Nanobody design against a DUF2922 domain-containing protein

The target was a DUF2922 domain-containing protein from Eubacteriales, possibly one domain of it.

Target sequence: MAEITKKNLVLTFGTGAGKEVKITIAKPKEGLTSGEISSAMTTIIAANALGEDSLVATKVSAKYVVQQTEAITLA

Starting nanobody (VHH), numbered sequentially along the chain: QVQLQESGGGLVQAGGSLRLSCAAAGRTSSIRTAGWFRQAPGKEREFVGTMRFRNGKIYYADSVKGRFIISRDNAKNTVYLQMNSLKPEDTAVYYCAAFAPLGSETSYALYWGQGTQVTVSS

Predicted structure:
Amino acid sequence: MAEITKKNLVLTFGTGAGKEVKITIAKPKEGLTSGEISSAMTTIIAANALGEDSLVATKVSAKYVVQQTEAITLA
Amino acid sequence: QVQLQESGGGLVQAGGSLRLSCAAAGRTSSIRTAGWFRQAPGKEREFVGTMRFRNGKIYYADSVKGRFIISRDNAKNTVYLQMNSLKPEDTAVYYCAAFAPLGSETSYALYWGQGTQVTVSS
Repeated sequence: MAEITKKNLVLTFGTGAGKEVKITIAKPKEGLTSGEISSAMTTIIAANALGEDSLVATKVSAKYVVQQTEAITLA
Repeated sequence: QVQLQESGGGLVQAGGSLRLSCAAAGRTSSIRTAGWFRQAPGKEREFVGTMRFRNGKIYYADSVKGRFIISRDNAKNTVYLQMNSLKPEDTAVYYCAAFAPLGSETSYALYWGQGTQVTVSS
């Protein structure tokens, strides 16, 4: 039986200079819709919180990154 | 590995003032940006204001510009939100947020506090 040991939500943004910036959110809330995630990304862009020389300005992608462990029964 | 705890919420009359605090613990020296977001019932979380720690630059949402002031006390690892001229539409749960690098300049962790309720009565 596979057991999830880690689940992260990874949001990728683009800057005006063509760089990508990622945010990793641990233990994301269950049941998030794509619309809710898209809206959260818009809010983060508006916050002007990310980017060194050029602030994040676009949404590139969103994904879950999940780690699982499956025990193998030995004879 | 950053823990955030908000305080200072409460009930206040329209036109009044309230000061929120966000105390940071853990690996606080890694934080590059901290600030405030809010969420009213039935609405999505929205940006209020952020401070970039490297240069002290502060950004505000248009709806709070001129009324809210973000400040920082480095000795106490605390960020404040002074809320003046409060309106009923400012009623929300206010969340502190911190953005800290994950070993590179293009990868960040986002940390949230548990939230503090602000209620503005007319």

All structures and binding effects here were computed, and none was measured in an experiment.

Step 1. E105D shortened an acidic residue in the binder's CDR3 that only grazed target K19 and E52. Predicted binding was essentially unchanged, and the starting sequence remained the working design. The aspartate kept the negative charge and still brushed E52, so there was probably little to gain or lose.

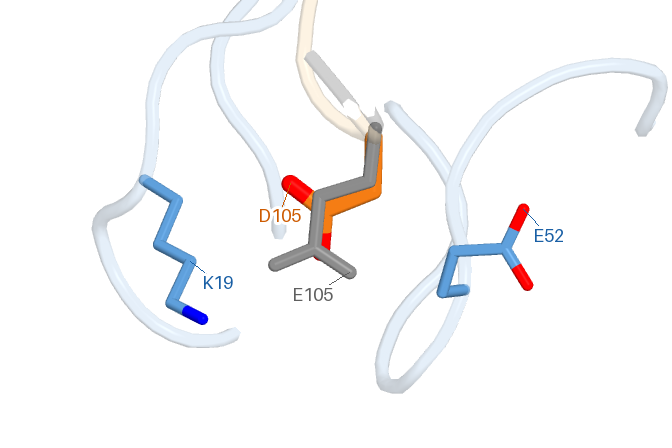
Close-up of E105D near target K19 and E52, with the old side chain gray, the new one orange and target residues blue. Here and below, any dashes link polar atoms that lie close in one sampled model; the text goes by what most predictions agree on, which may be fewer bonds.

Step 2. T50W put a bulky aromatic in CDR2, where the threonine had hydrogen-bonded to the backbone of target A47. The mutation was predicted to impair binding and was dropped. Tryptophan lay against A47 without that bond, while binder R32 lost its salt bridge to target E52 and binder T33 lost its hold on target A49. The large ring may have pushed the neighboring CDR1 away from the target.

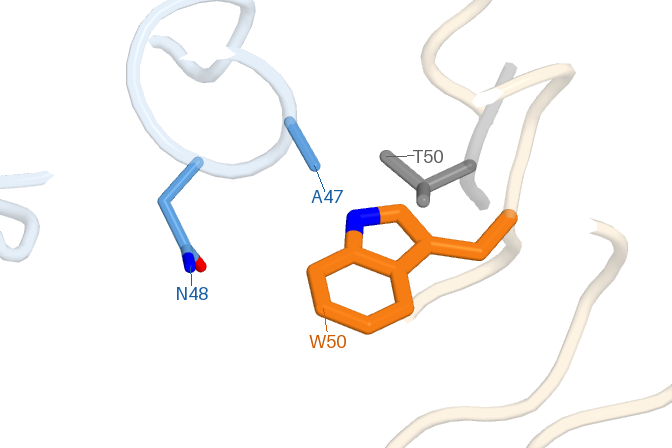
Close-up of T50W with target A47 and N48.

Step 3. L110W enlarged a CDR3 leucine that nestled against target I23 and I25 and made a backbone hydrogen bond with T24. This variant came out far behind in the prediction and was discarded. It could not be placed reliably on the target, so its contacts were unknown. The space beside the isoleucines was plausibly too tight for tryptophan.

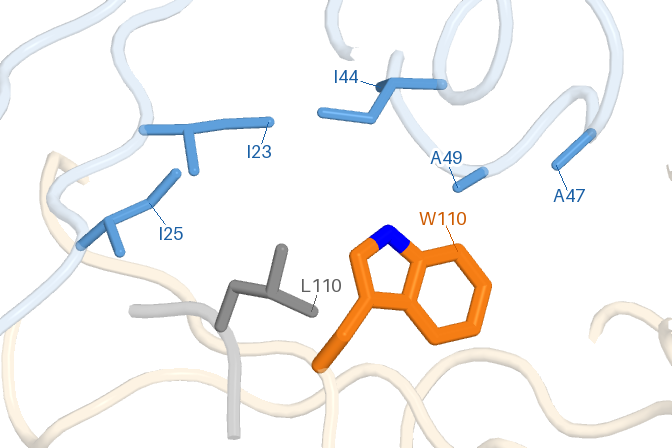
Close-up of L110W with target I23, I25, I44, A47 and A49.

Step 4. S107Y replaced a CDR3 serine that had only faint contact with target K22. The mutation was predicted to improve binding, and the variant became the working design. Tyrosine rested against K22 and T24 on the target's strand, where its longer side chain probably covered surface that serine had left exposed.

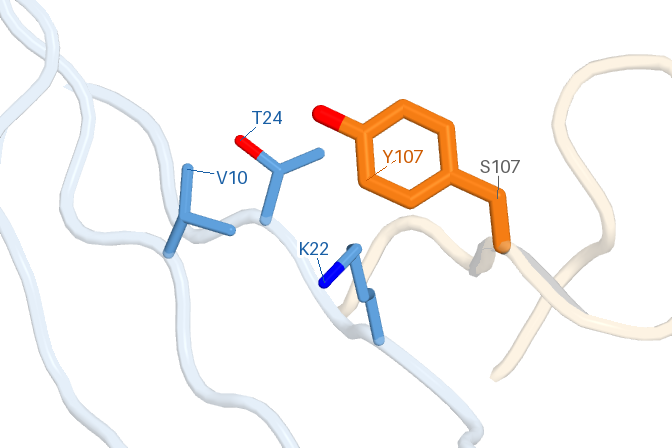
Close-up of S107Y with target V10, K22 and T24.

Step 5. F99H exchanged a CDR3 phenylalanine, which sat against target A49 and L50, for a smaller, polar ring. It was expected to hurt binding severely and was not kept. The prediction gave no dependable arrangement of the complex. Histidine was probably a poor match for this nonpolar patch, where its nitrogens would have few hydrogen-bond partners.

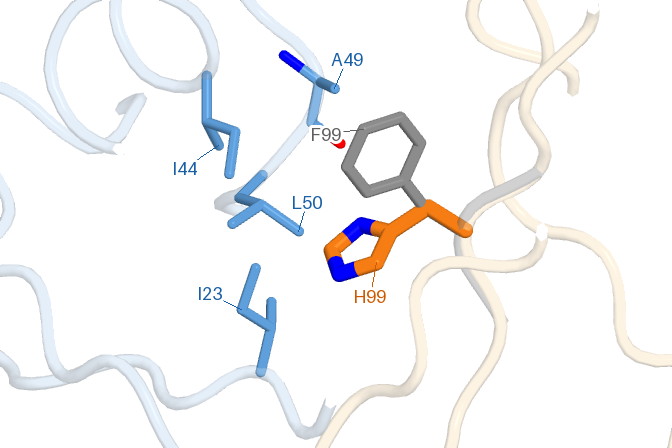
Close-up of F99H, with the variant laid onto the earlier design's pose, showing target I23, I44, A49 and L50.

Step 6. Y108R changed a CDR3 tyrosine that contacted target V21 and L50, hydrogen-bonded to E52, and paired through its backbone with K22 and T24. Arginine fell far behind in the prediction, so tyrosine stayed. No trustworthy bound structure emerged. Despite the acidic E52 nearby, a flexible, charged side chain apparently could not replace an aromatic ring over V21 and L50.

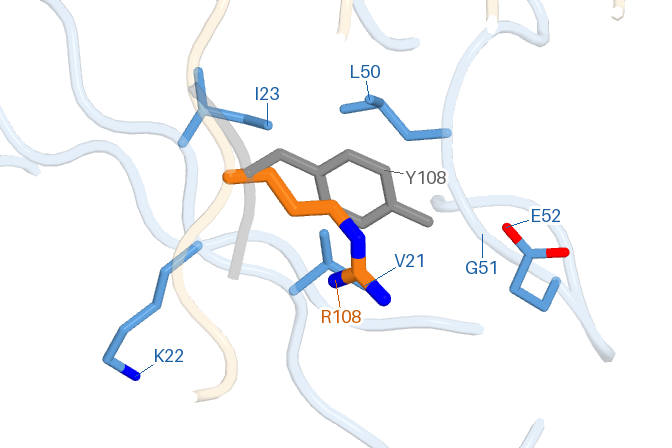
Close-up of Y108R with target V21, K22, I23, L50, G51 and E52.

Step 7. P101A removed a CDR3 proline that had no consistent contact with the target. The variant came out ahead in the prediction and became the working design, now carrying S107Y and P101A. Alanine made no lasting contact either, and binder T50 lost its packing against target A47, so the contacts did not explain the gain. Relaxing proline's backbone constraint may have helped the loop settle.

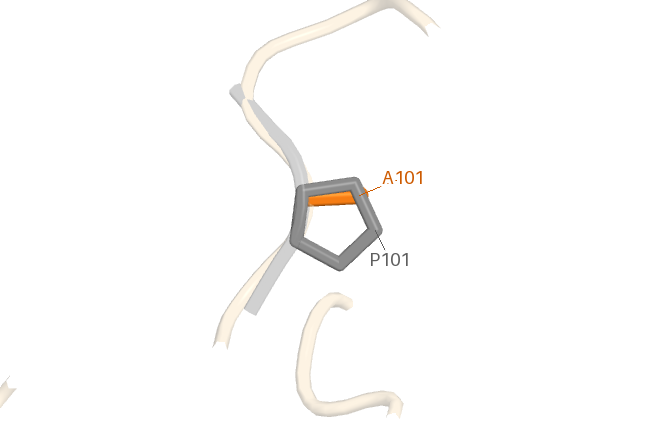
Close-up of P101A, with no target residue near enough to be drawn.

Step 8. F99V put a small, branched residue in place of the binder phenylalanine, which in the working design touched target I23, A49 and L50. Binding was predicted to be greatly impaired, and the mutation was dropped. Valine reached I23 and L50 but not A49, and a new contact between binder R52 and target L55 did not compensate. Valine probably left the site underfilled.

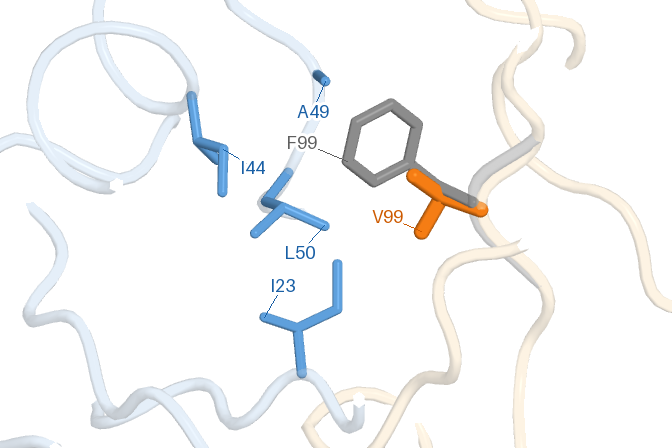
Close-up of F99V with target I23, I44, A49 and L50.

Step 9. Y107L substituted an aliphatic side chain for the binder tyrosine lying on target K22 and T24. The two came out about level in the prediction, and tyrosine was retained. Leucine kept the contact with K22 but not T24, suggesting that neither the ring nor the T24 contact was essential.

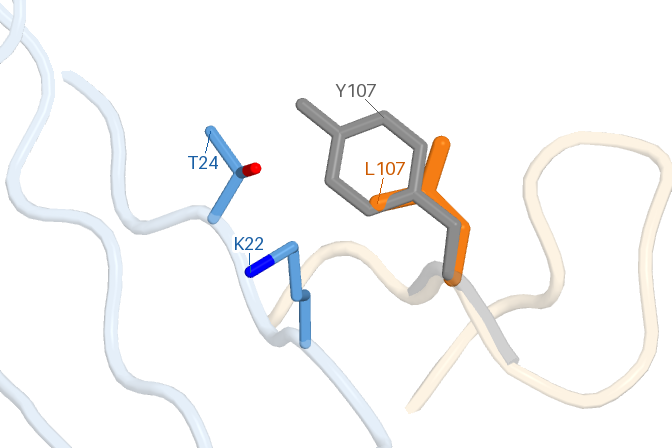
Close-up of Y107L with target K22 and T24.

Step 10. Y107Q placed a polar amide at the same position over target K22 and T24. It was expected neither to help nor to hurt, and the working design stood. Glutamine only skimmed K22. Binder R45 gained a backbone hydrogen bond to target T43, while binder R54 lost its bond to the E52 backbone and its salt bridge to D53. With so little contact tolerated at 107, packing alone did not explain tyrosine's earlier advantage over serine.

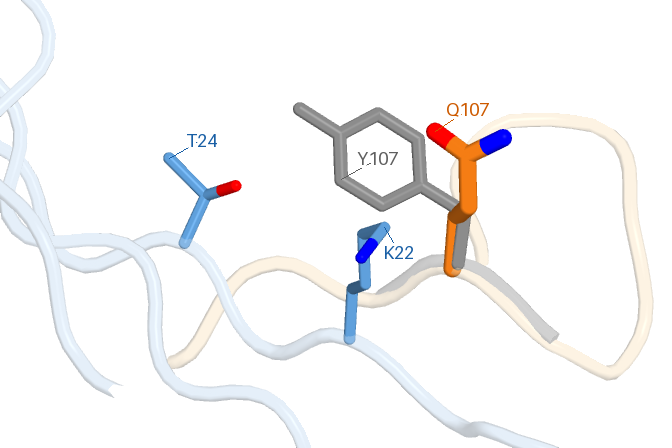
Close-up of Y107Q with target K22 and T24.

Step 11. R52S truncated a CDR2 arginine that hydrogen-bonded to the backbone of target G51. The prediction put this variant behind, and arginine was kept. Serine made no persistent contact, and binder R54 lost its salt bridge to target D53. Arginine's reach probably mattered, and its positive charge may also have suited this acidic loop.

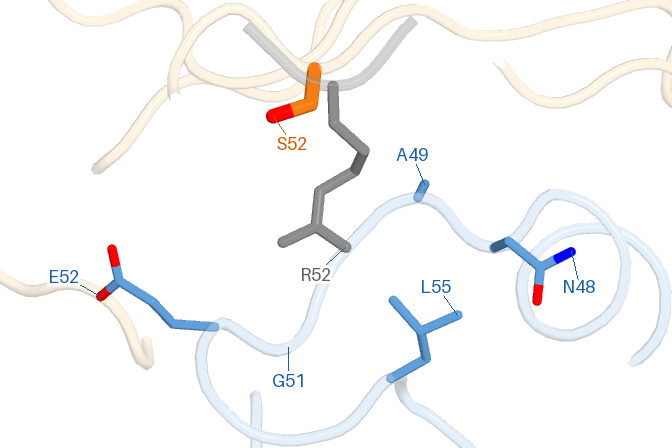
Close-up of R52S with target N48, A49, G51, E52 and L55.

Step 12. Y107H swapped the binder tyrosine beside target K22 and T24 for a smaller ring. Predicted binding hardly moved, so the mutation was not adopted. Histidine leaned on K22 and hydrogen-bonded to T24. Binder R52 picked up target A49, while binder R54 lost its salt bridge to D53. The added hydrogen bond brought no net benefit, perhaps because water could serve T24 equally well.

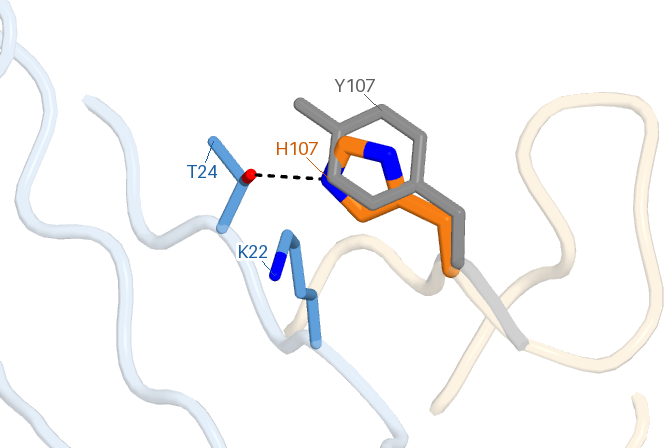
Close-up of Y107H with target K22 and T24.

Step 13. F99L replaced the binder ring that contacted target I23, A49 and L50 with a sizable aliphatic group. It was expected to hurt badly and was rejected. Leucine retained only I23, binder T33 lost its hydrogen bond and packing with target A49, and binder F47 lost target A46. Taken with histidine and valine, this suggested that the site needed a side chain that was large, flat and nonpolar.

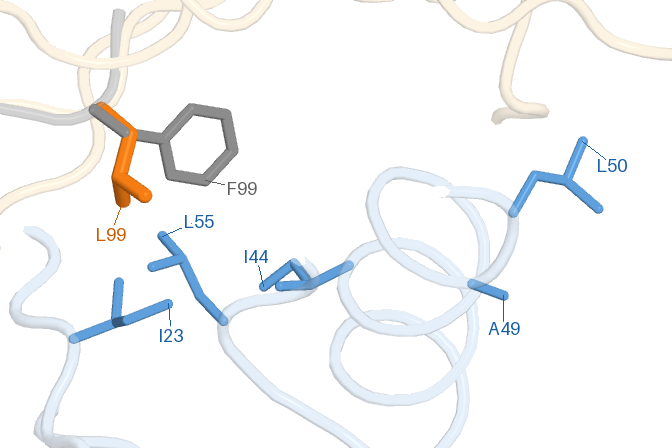
Close-up of F99L with target I23, I44, A49, L50 and L55.

Step 14. Y107F removed the hydroxyl from the binder ring resting on target K22 and T24. No appreciable change in binding was predicted, and tyrosine stayed. Phenylalanine contacted the same residues, implying that the hydroxyl contributed little.

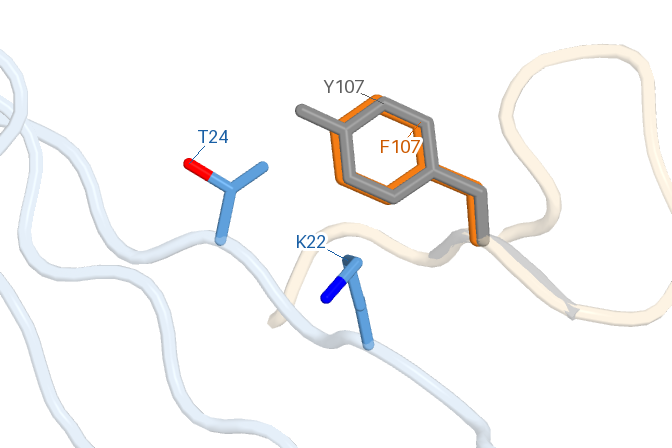
Close-up of Y107F with target K22 and T24.

Step 15. L110F introduced a ring where the binder leucine touched target I23 and I25 and bonded through its backbone to T24. This was predicted to impair binding, and leucine was kept. Phenylalanine preserved the T24 bond and the I25 contact but lost I23. Contacts gained by binder T50, R52 and F99, with target A47, A49 and I44 respectively, did not make up for it. As with tryptophan, the ring probably fitted the site less well than leucine.

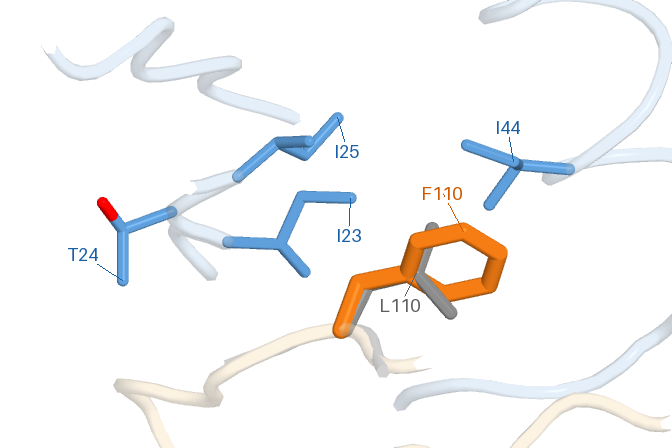
Close-up of L110F with target I23, T24, I25 and I44.

Step 16. Y59R put a positive charge at a CDR2 position where tyrosine lay against target N48. The variant came out roughly even in the prediction and was not carried forward. Arginine also lay against N48, while binder R54 lost its hydrogen bond to the target E52 backbone. Either long side chain seemed able to supply the N48 contact.

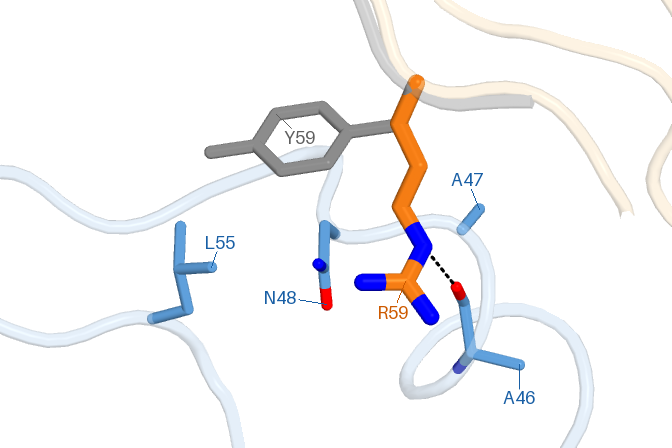
Close-up of Y59R with target A46, A47, N48 and L55.

Step 17. Y108W enlarged the binder ring that contacted target V21 and L50, at a position whose backbone paired with K22 and T24. The mutation was expected to help and joined the working design. Tryptophan kept those interactions and extended its packing to I23, G51 and E52. Binder F99 gave up target L50, and binder R52 gained L55. The broader ring probably filled more of the space between the target's strand and loop, consistent with the need for an aromatic that Y108R had suggested.

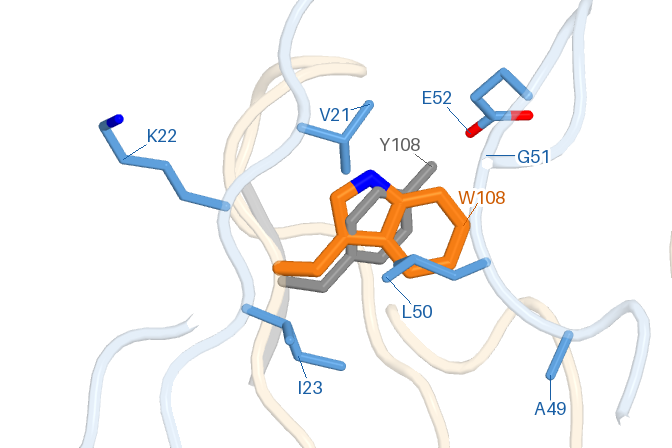
Close-up of Y108W with target V21, K22, I23, A49, L50, G51 and E52.

Step 18. T50N exchanged the binder threonine, hydrogen-bonded to the target A47 backbone, for a slightly larger polar residue. It came out behind in the prediction and was dropped. Asparagine kept the bond, but framework residues F37 and F47 lost contact with target A47 and A46, respectively. Since tryptophan had also disturbed neighboring contacts, threonine's compact shape probably mattered alongside its hydrogen bond.

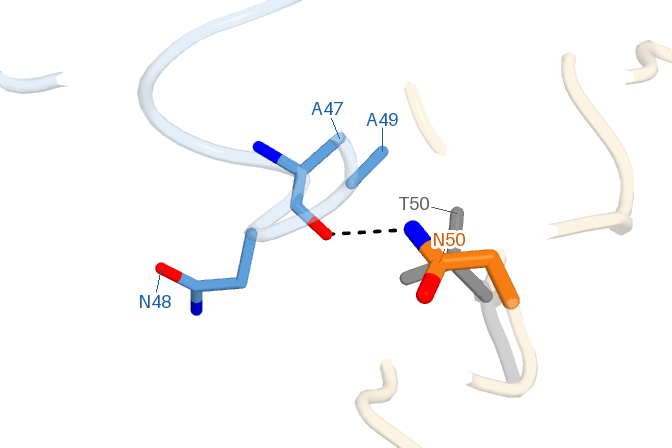
Close-up of T50N with target A47, N48 and A49.

The best design overall was the one from step 17, carrying P101A, S107Y and Y108W. It came out far ahead of the starting nanobody in the prediction, with a confidently modelled interface.

Final sequence: QVQLQESGGGLVQAGGSLRLSCAAAGRTSSIRTAGWFRQAPGKEREFVGTMRFRNGKIYYADSVKGRFIISRDNAKNTVYLQMNSLKPEDTAVYYCAAFAALGSETYWALYWGQGTQVTVSS

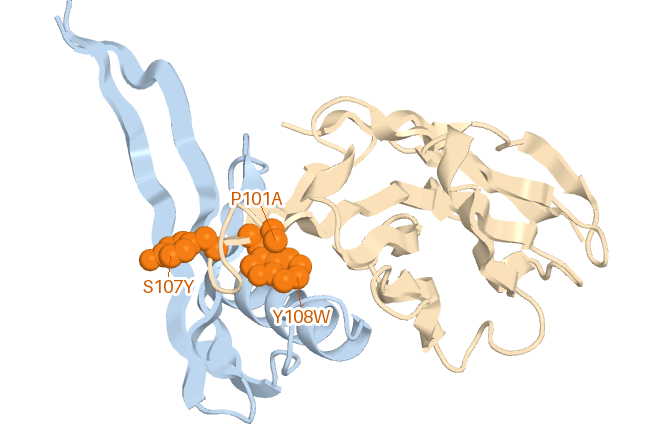
The whole final complex, with the target pale blue, the binder pale orange and side chains that differ from the start shown as orange spheres.

The predictions favored a binder whose CDR3 paired with the target's strand, through backbone hydrogen bonds from positions 106, 108 and 110 to target K22 and T24. The most sensitive side chains faced the nonpolar surface formed by target V21, I23, I25, A49 and L50. Binder position 99 favored phenylalanine, 108 a broad aromatic with tryptophan the best tried, and 110 leucine.

Along the target's A47 to L55 stretch, the predictions favored a compact threonine at binder position 50 and a long arginine at 52. Binder R32 and R54 formed salt bridges with target E52 and D53, T33 held A49, and framework F37, F47 and E44 met the target helix. These six were never mutated, so their importance was untested.

Position 107 was permissive: tyrosine outperformed serine in the prediction, but leucine, glutamine, histidine and phenylalanine did about as well as tyrosine. Position 59 accepted arginine, 105 accepted aspartate, and alanine was favored over proline at 101. The predictions argued against smaller or polar residues at 99, arginine at 108, aromatic rings at 110, larger side chains at 50 and shortening the arginine at 52.